# Redesigning a minibinder against a Deinococcus HK97-gp10 tail component

The target is the bacteriophage HK97-gp10 tail component from Deinococcus.

Target sequence: MAITFDDRALLAALTRLEQACDDLGGVADQVEGEALGHAILGARRSVYDTAASPNYQRTGDYLRGFQARARATKNAATVTVWNDVSYAPYIEYGVGPNEMTPQQILAQARANPMQPLYFGRSGLKHTVAGPAVYPATVFALWRMQTLFAGKVREAMR

Starting binder: MKKFDAKKIAKRLIKIAENKGGSSEELKKIKEGLEDAEDEEEEVEYLKKVLIYMADNMKFSKIEVKEADDDSIILVATFDLKDEHIKFLKKLL

Structure prediction before any mutation:
Amino acid sequence: MAITFDDRALLAALTRLEQACDDLGGVADQVEGEALGHAILGARRSVYDTAASPNYQRTGDYLRGFQARARATKNAATVTVWNDVSYAPYIEYGVGPNEMTPQQILAQARANPMQPLYFGRSGLKHTVAGPAVYPATVFALWRMQTLFAGKVREAMR
Amino acid sequence: MKKFDAKKIAKRLIKIAENKGGSSEELKKIKEGLEDAEDEEEEVEYLKKVLIYMADNMKFSKIEVKEADDDSIILVATFDLKDEHIKFLKKLL
């Protein structure tokens, strides 16, 4: 029995790959919701796993302040993650001797992007950092690349 | 319809990947397997492997910290396929 290679299957696979590269909208839309959930989950753990106190409670308004928005063009996608509640930076970075820089938060988030960060509870005199926006944004980047790689694998099957 | 030379294309993609990201054990295995391929079907398999390798390992993205002011935190994750080898692949189609 002779077996011959069928160029039509390869052309179809490469056509699917071109479509994946030209249509990042599905990836962007999926990651938008996942990044928002990542931020909210992280904020719930950091704020609510540490017993509420009158000095640190921003229940409701802080959680409602998280937003994510995806945008796709032909060859690019962005996911913007933010919280515009005025005290969000103090929660994100912490205040006092344990406050974190953007670079420190990014380094920790990059080590395990799938999971939100959690640094535990600080005492009454110090605020422990509770980053949510930085980790969700690192997750979004990692997830877009992961989903795109999955689309490439599907195109090549 | 244009006939594709999978081995030639895969070799060029491997060279691009080496130039951009250097050698890796995974890429060396793909290169070695392509050289040992016995027929066109195997060559196509290694072309697919190098495309998956590039999707897994090439940096397409960056994070920008974008703060509107001291009262907010805004970050943008950007995934961008405007790399030269993605453009090369699109020209094959």

All structures and binding outcomes described here were computed, and none was measured in an experiment.

## The loops and helices at the rim

The first candidate changed binder Phe4 to Leu and Ser72 to Glu, both in loops, and predicted affinity rose. The smaller leucine still lay against target Leu10 and Leu11 but no longer reached Leu14. Ser72 had rested on target Asp84, whereas Glu72 only grazed Pro89. Binder Ile86 also met target Cys21, while Ile52 left Met156. These contacts offered no clear reason for the gain, and both changes entered the baseline, the best design so far.

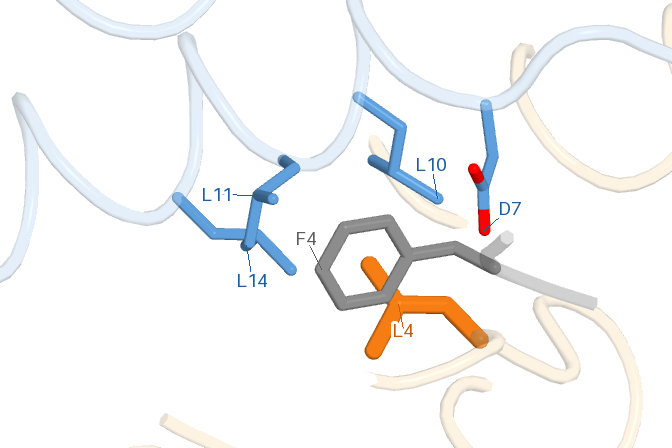
Phe4 to Leu near target Asp7, Leu10, Leu11 and Leu14, with the old side chain gray, the new one orange and target residues blue. Each close-up shows one of several predicted models, with close polar atoms joined by dashes; only those that persist from model to model count as bonds in the text.

The next candidate combined Lys59 to Arg, Ile74 to Thr and Leu81 to Ile, and it scored below the baseline. Loop position 59 made no lasting contact either way. Position 74, in the second strand, stayed on target Trp82, and loop position 81 kept target Cys21, Leu24, Asn75 and Phe148. Threonine may have offered the tryptophan less nonpolar surface, but the unchanged contacts left the loss unexplained.

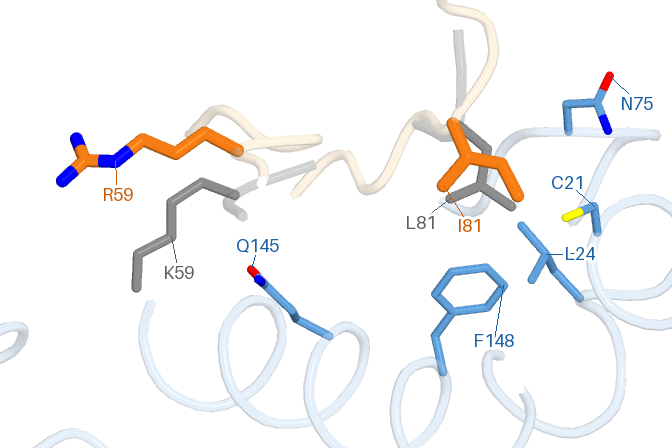
Leu81 to Ile and Lys59 to Arg, shown with target Cys21, Leu24, Asn75, Gln145 and Phe148.

Changing Lys62 to Tyr, in the binder's first strand, left predicted binding about level. Both side chains merely brushed target Leu141, so the aromatic ring found no new surface to cover. The baseline kept its lysine.

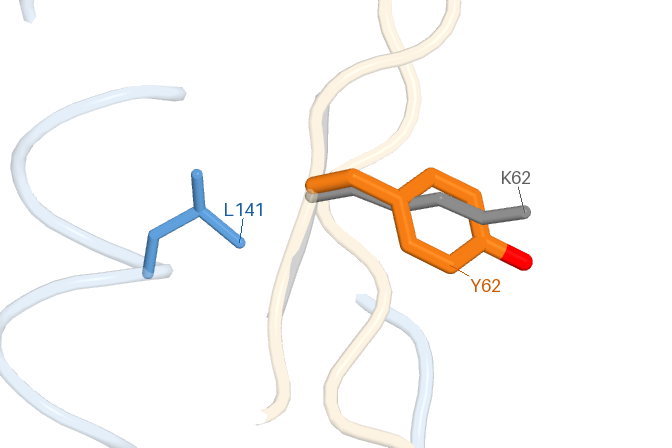
Lys62 to Tyr beside target Leu141.

Ile52 to Glu in the third helix, together with Ile63 to Ala in the first strand, gave a poorer predicted binder. Glu52 lay against target Arg153 as isoleucine had, without forming a salt bridge. Ile63 had covered target Thr137, Val138 and Leu141, while alanine touched Leu141 and Gln145. Nearby, binder Val65 moved from target Tyr134 to Thr137. Stripping nonpolar bulk from two interface positions plausibly cost more than the rearrangement recovered.

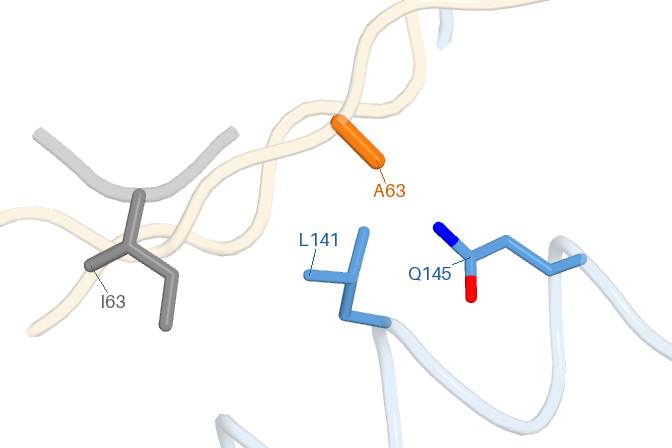
Ile63 to Ala near target Leu141 and Gln145, with the old binder laid onto the new pose.

## The hydrophobic face around target Leu17 and Phe148

A candidate carrying Glu40 to Ala, Leu51 to Ile and Ile86 to Phe came out ahead in the prediction. In the binder's third helix, Ala40 settled against target Phe5, which glutamate had only skimmed, and Ile51 kept leucine's contacts with Leu17 and Met156. In the fourth helix, Ile86 had reached only target Cys21, but phenylalanine added Leu17 and Phe148. A ring filling this greasy patch was a plausible source of the gain, though it was not tested alone. All three changes were carried forward.

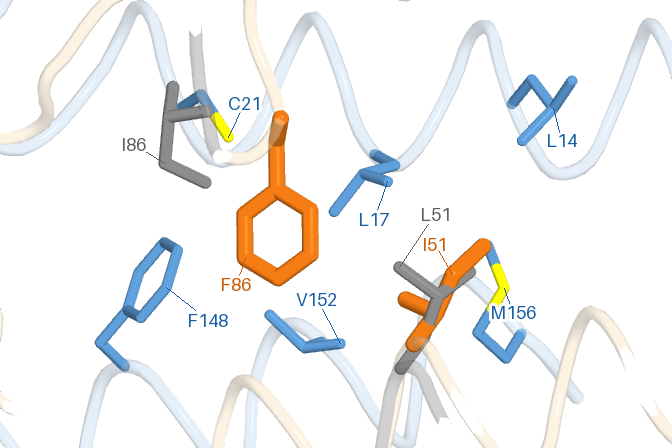
Leu51 to Ile and Ile86 to Phe among target Leu14, Leu17, Cys21, Phe148, Val152 and Met156.

Phe79 to Leu, in the binder's second strand, scored about even with the new baseline and was not kept. Leucine gave up target Leu24 and Gln145 but retained Met144, Phe148 and the backbone hydrogen bond to target Ala77. A smaller hydrophobic side chain apparently sufficed here.

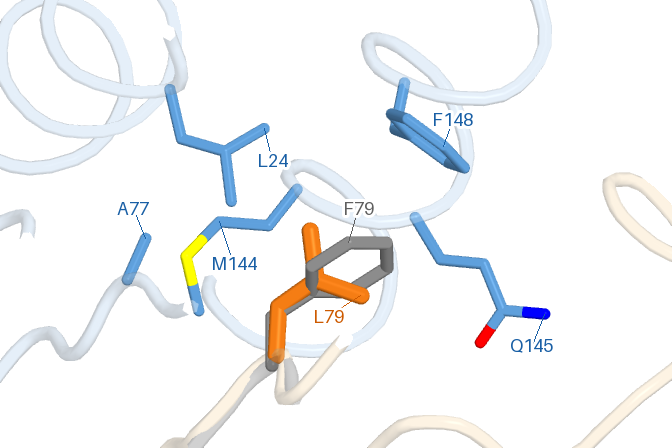
Phe79 to Leu with target Leu24, Ala77, Met144, Gln145 and Phe148.

## The first strand and the contacts on either side

Lys62 to Ala made no real difference to predicted affinity, and the baseline stood. Alanine, like lysine and tyrosine, scarcely reached target Leu141. With charged, aromatic and small residues all faring alike, this binder side chain seemed to contribute little.

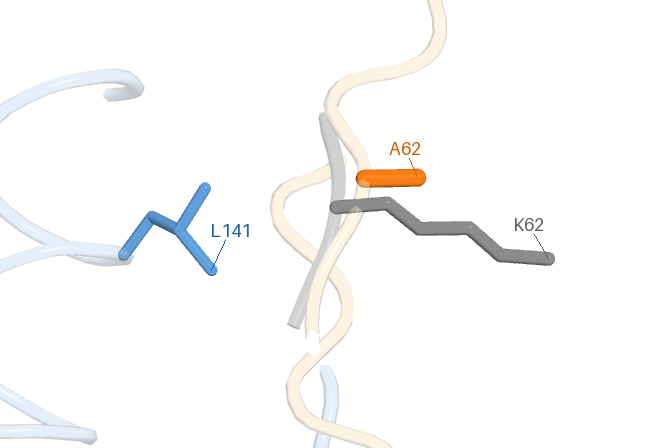
Lys62 to Ala beside target Leu141.

With Lys48 to Leu and Glu67 to Asp, predicted affinity fell sharply. Lys48, in the third helix, had donated a hydrogen bond to the backbone of target Met156. Leucine still touched Met156 and added Ile3, but its side chain could not form that bond. Binder Ile52 also lost Met156, and Ala40 lost Phe5. Since neither residue at position 67, in the first strand, held a steady target contact, losing the lysine was the likelier cause.

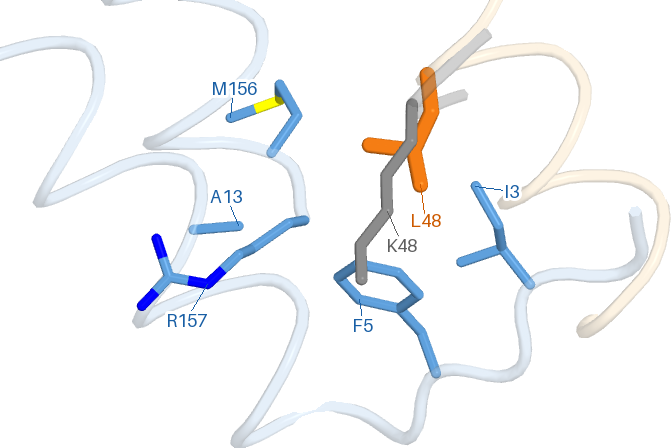
Lys48 to Leu with target Ile3, Phe5, Ala13, Met156 and Arg157.

Pairing Leu4 to Gln with Ile63 to Leu left the prediction essentially unchanged, and neither was adopted. The polar glutamine let go of target Leu10 and Leu11, although binder Met1 moved onto Leu11. Leu63 held target Thr137 and Leu141 but lost Val138, and binder Ile73 lost its backbone bond to Asn83. The tolerance suggested that position 4 was no essential anchor and that another bulky aliphatic residue could serve at 63.

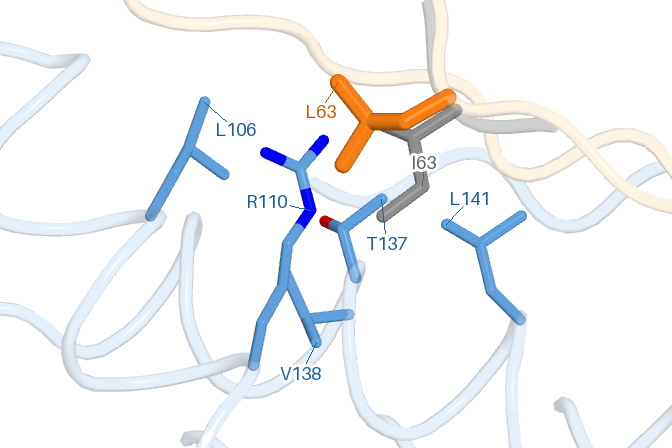
Ile63 to Leu near target Leu106, Arg110, Thr137, Val138 and Leu141.

The combination of Leu4 to Phe, Ile73 to Val and Ala77 to Gln scored far below the baseline. Phe4 regained target Leu14. In the second strand, the shorter Val73 lost target Tyr93, while Gln77 kept its backbone bond to target Val79 and added a hydrogen bond to Thr137. Binder Val76 and Thr78 both lost touch with target Thr78. A long polar side chain replacing alanine may have crowded the paired strands, but its effect could not be separated from the other two changes.

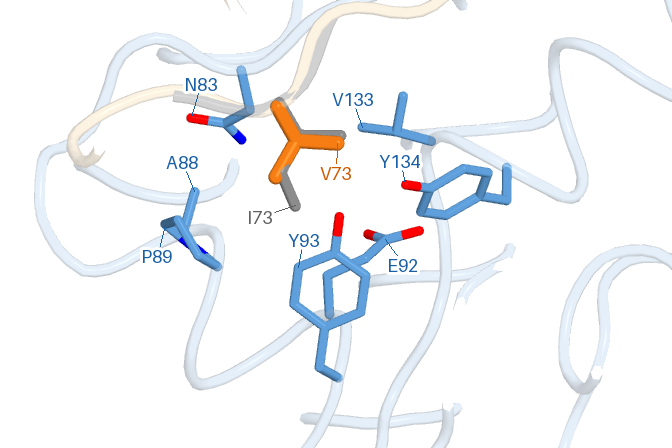
Ile73 to Val among target Asn83, Ala88, Pro89, Glu92, Tyr93, Val133 and Tyr134.

Ser61 to Gly, made alone in the first strand, was predicted to boost binding and joined the baseline. Serine had pressed against target Leu141, which glycine hardly touched, and binder Leu81 lost target Leu24. The contacts therefore did not explain the gain. Glycine may have freed the backbone or removed a poorly placed hydroxyl beside a nonpolar residue.

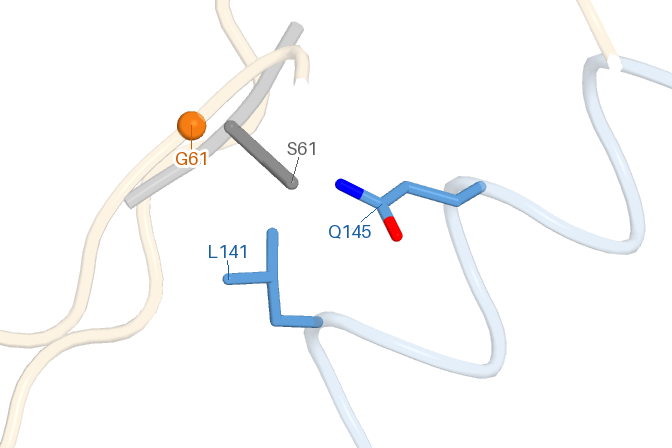
Ser61 to Gly near target Leu141 and Gln145.

## The second strand and nearby loops

A candidate with Val65 to Ile, Phe79 to Leu and Leu81 to Ala was on a par with the baseline in the prediction and did not replace it. Ile65, in the first strand, stayed on target Tyr134, and Leu79 kept the ring's partners except Leu141. Ala81 lost its packing against target Asn75 but preserved the backbone bond to it. Binder Lys82 formed salt bridges with target Glu18 and Asp22, perhaps offsetting the lost packing.

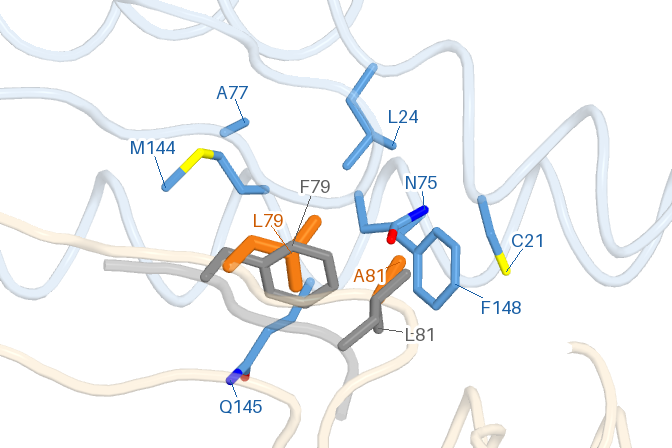
Phe79 to Leu and Leu81 to Ala with target Cys21, Leu24, Asn75, Ala77, Met144, Gln145 and Phe148.

Asp36 to Glu, Val76 to Thr and Phe79 to Leu together came out behind in the prediction. Position 36, in the second helix, had no stable target contact before or after. Thr76 stayed on target Thr78 and replaced valine's packing on Thr80 with a hydrogen bond. Leu79 lost target Leu24 and Leu141, and binder Ile51 lost Leu17. Because Leu79 had been tolerated in earlier candidates, the decline may have reflected the combination.

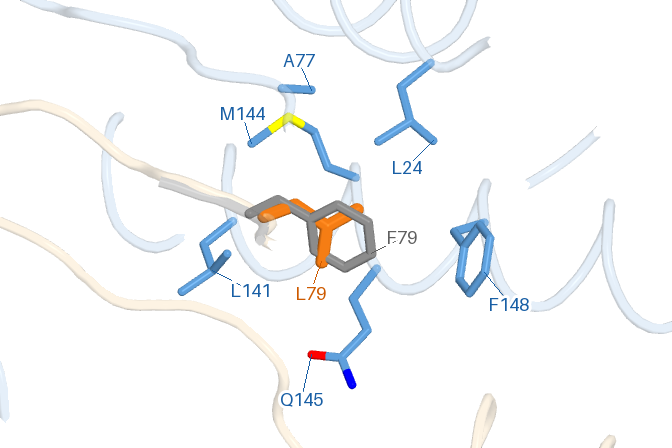
Phe79 to Leu with target Leu24, Ala77, Leu141, Met144, Gln145 and Phe148.

Val76 to Thr with Leu81 to Ala produced a comparable predicted binder, so the baseline remained. Thr76 again bonded to target Thr80, a natural partner for a hydroxyl, yet the pair brought no net benefit. As in the other Ala81 candidate, binder Lys82 formed a salt bridge with target Glu18 while Phe86 lost Cys21. The loop seemed able to exchange one set of contacts for another.

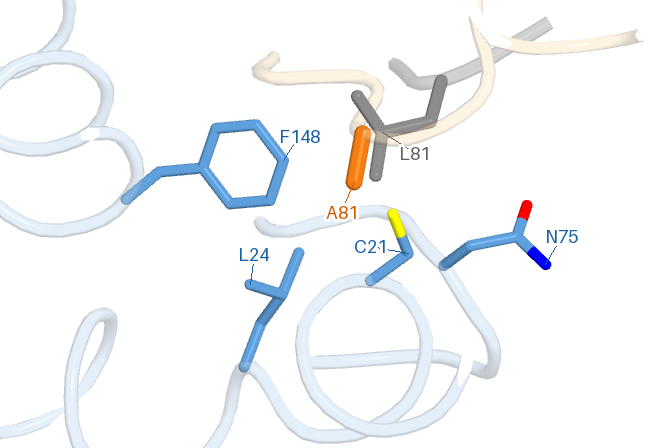
Leu81 to Ala near target Cys21, Leu24, Asn75 and Phe148.

The single loop change Phe60 to Lys was predicted to diminish binding and was dropped. Phenylalanine had only glanced off target Gln145, whereas Lys60 made a backbone hydrogen bond to it. Binder Lys90 lost target Glu18, but the contacts did little to explain the result. The ring may have supported the binder's own fold, a role that a charged side chain would fill poorly.

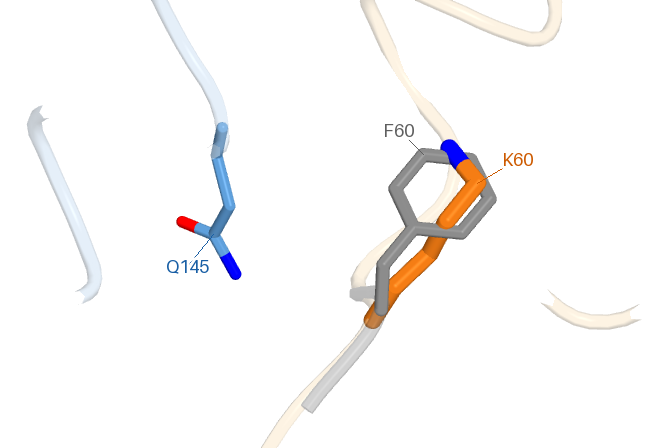
Phe60 to Lys beside target Gln145.

Val44 to Met, Ile73 to Ser and Phe79 to Thr scored below the baseline, and the binder shifted on the target. Met44, in the third helix, still met target Leu10. Ser73 lost isoleucine's backbone bond to Asn83 and its packing on target Glu92, Tyr93, Val133 and Tyr134. Thr79 left target Phe148 and bonded to the backbone of target Val79 instead of Ala77, while binder Leu75 switched from Val81 to Asn83. The strand had slipped by two residues, probably because small polar side chains could not hold its ends in place.

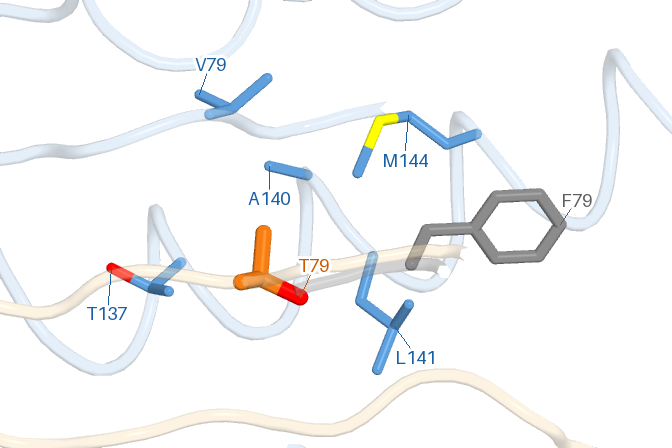
Phe79 to Thr near target Val79, Thr137, Ala140, Leu141 and Met144, with the old binder laid onto the new pose.

## The complete interface

The best design was the Ser61 to Gly candidate, which also carried Phe4 to Leu, Glu40 to Ala, Leu51 to Ile, Ser72 to Glu and Ile86 to Phe. It scored far above the starting binder, with a confidently predicted interface.

Final binder: MKKLDAKKIAKRLIKIAENKGGSSEELKKIKEGLEDAEDAEEEVEYLKKVIIYMADNMKFGKIEVKEADDDEIILVATFDLKDEHFKFLKKLL

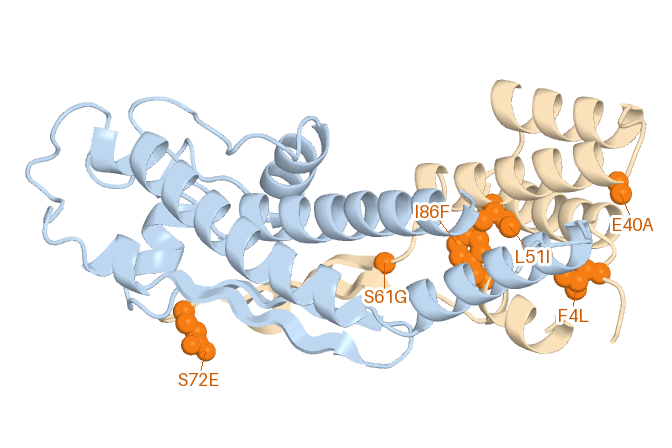
The final complex, with the target pale blue, the binder pale orange and side chains that differ from the start as orange spheres.

The predictions favored a binder strand paired with the target's own, through backbone bonds from binder positions 73, 75, 77, 79 and 81 to target Asn83, Val81, Val79, Ala77 and Asn75. The preferred side chains there were isoleucine at 73 against target Tyr93 and Tyr134, alanine at 77, and phenylalanine or leucine at 79 against Met144 and Phe148.

Around that strand, the best-scoring designs had a bulky aliphatic residue at binder position 63, glycine at 61 and phenylalanine at 60. They covered target Leu17 and Met156 with nonpolar residues at 51 and 52, and placed Phe86 against Leu17, Cys21 and Phe148. Binder Lys48 bonded to the target's Met156 backbone, while the untested Asp56 and Lys90 formed salt bridges with Arg153 and Asp22. Position 62 accepted varied side chains, and 81 could be as small as alanine.

The predictions argued against removing the positive charge at 48, putting a long polar residue at 77, or placing small polar residues at 73 and 79, although each of those changes was tested only alongside others. An added hydrogen bond did not by itself make a better predicted binder.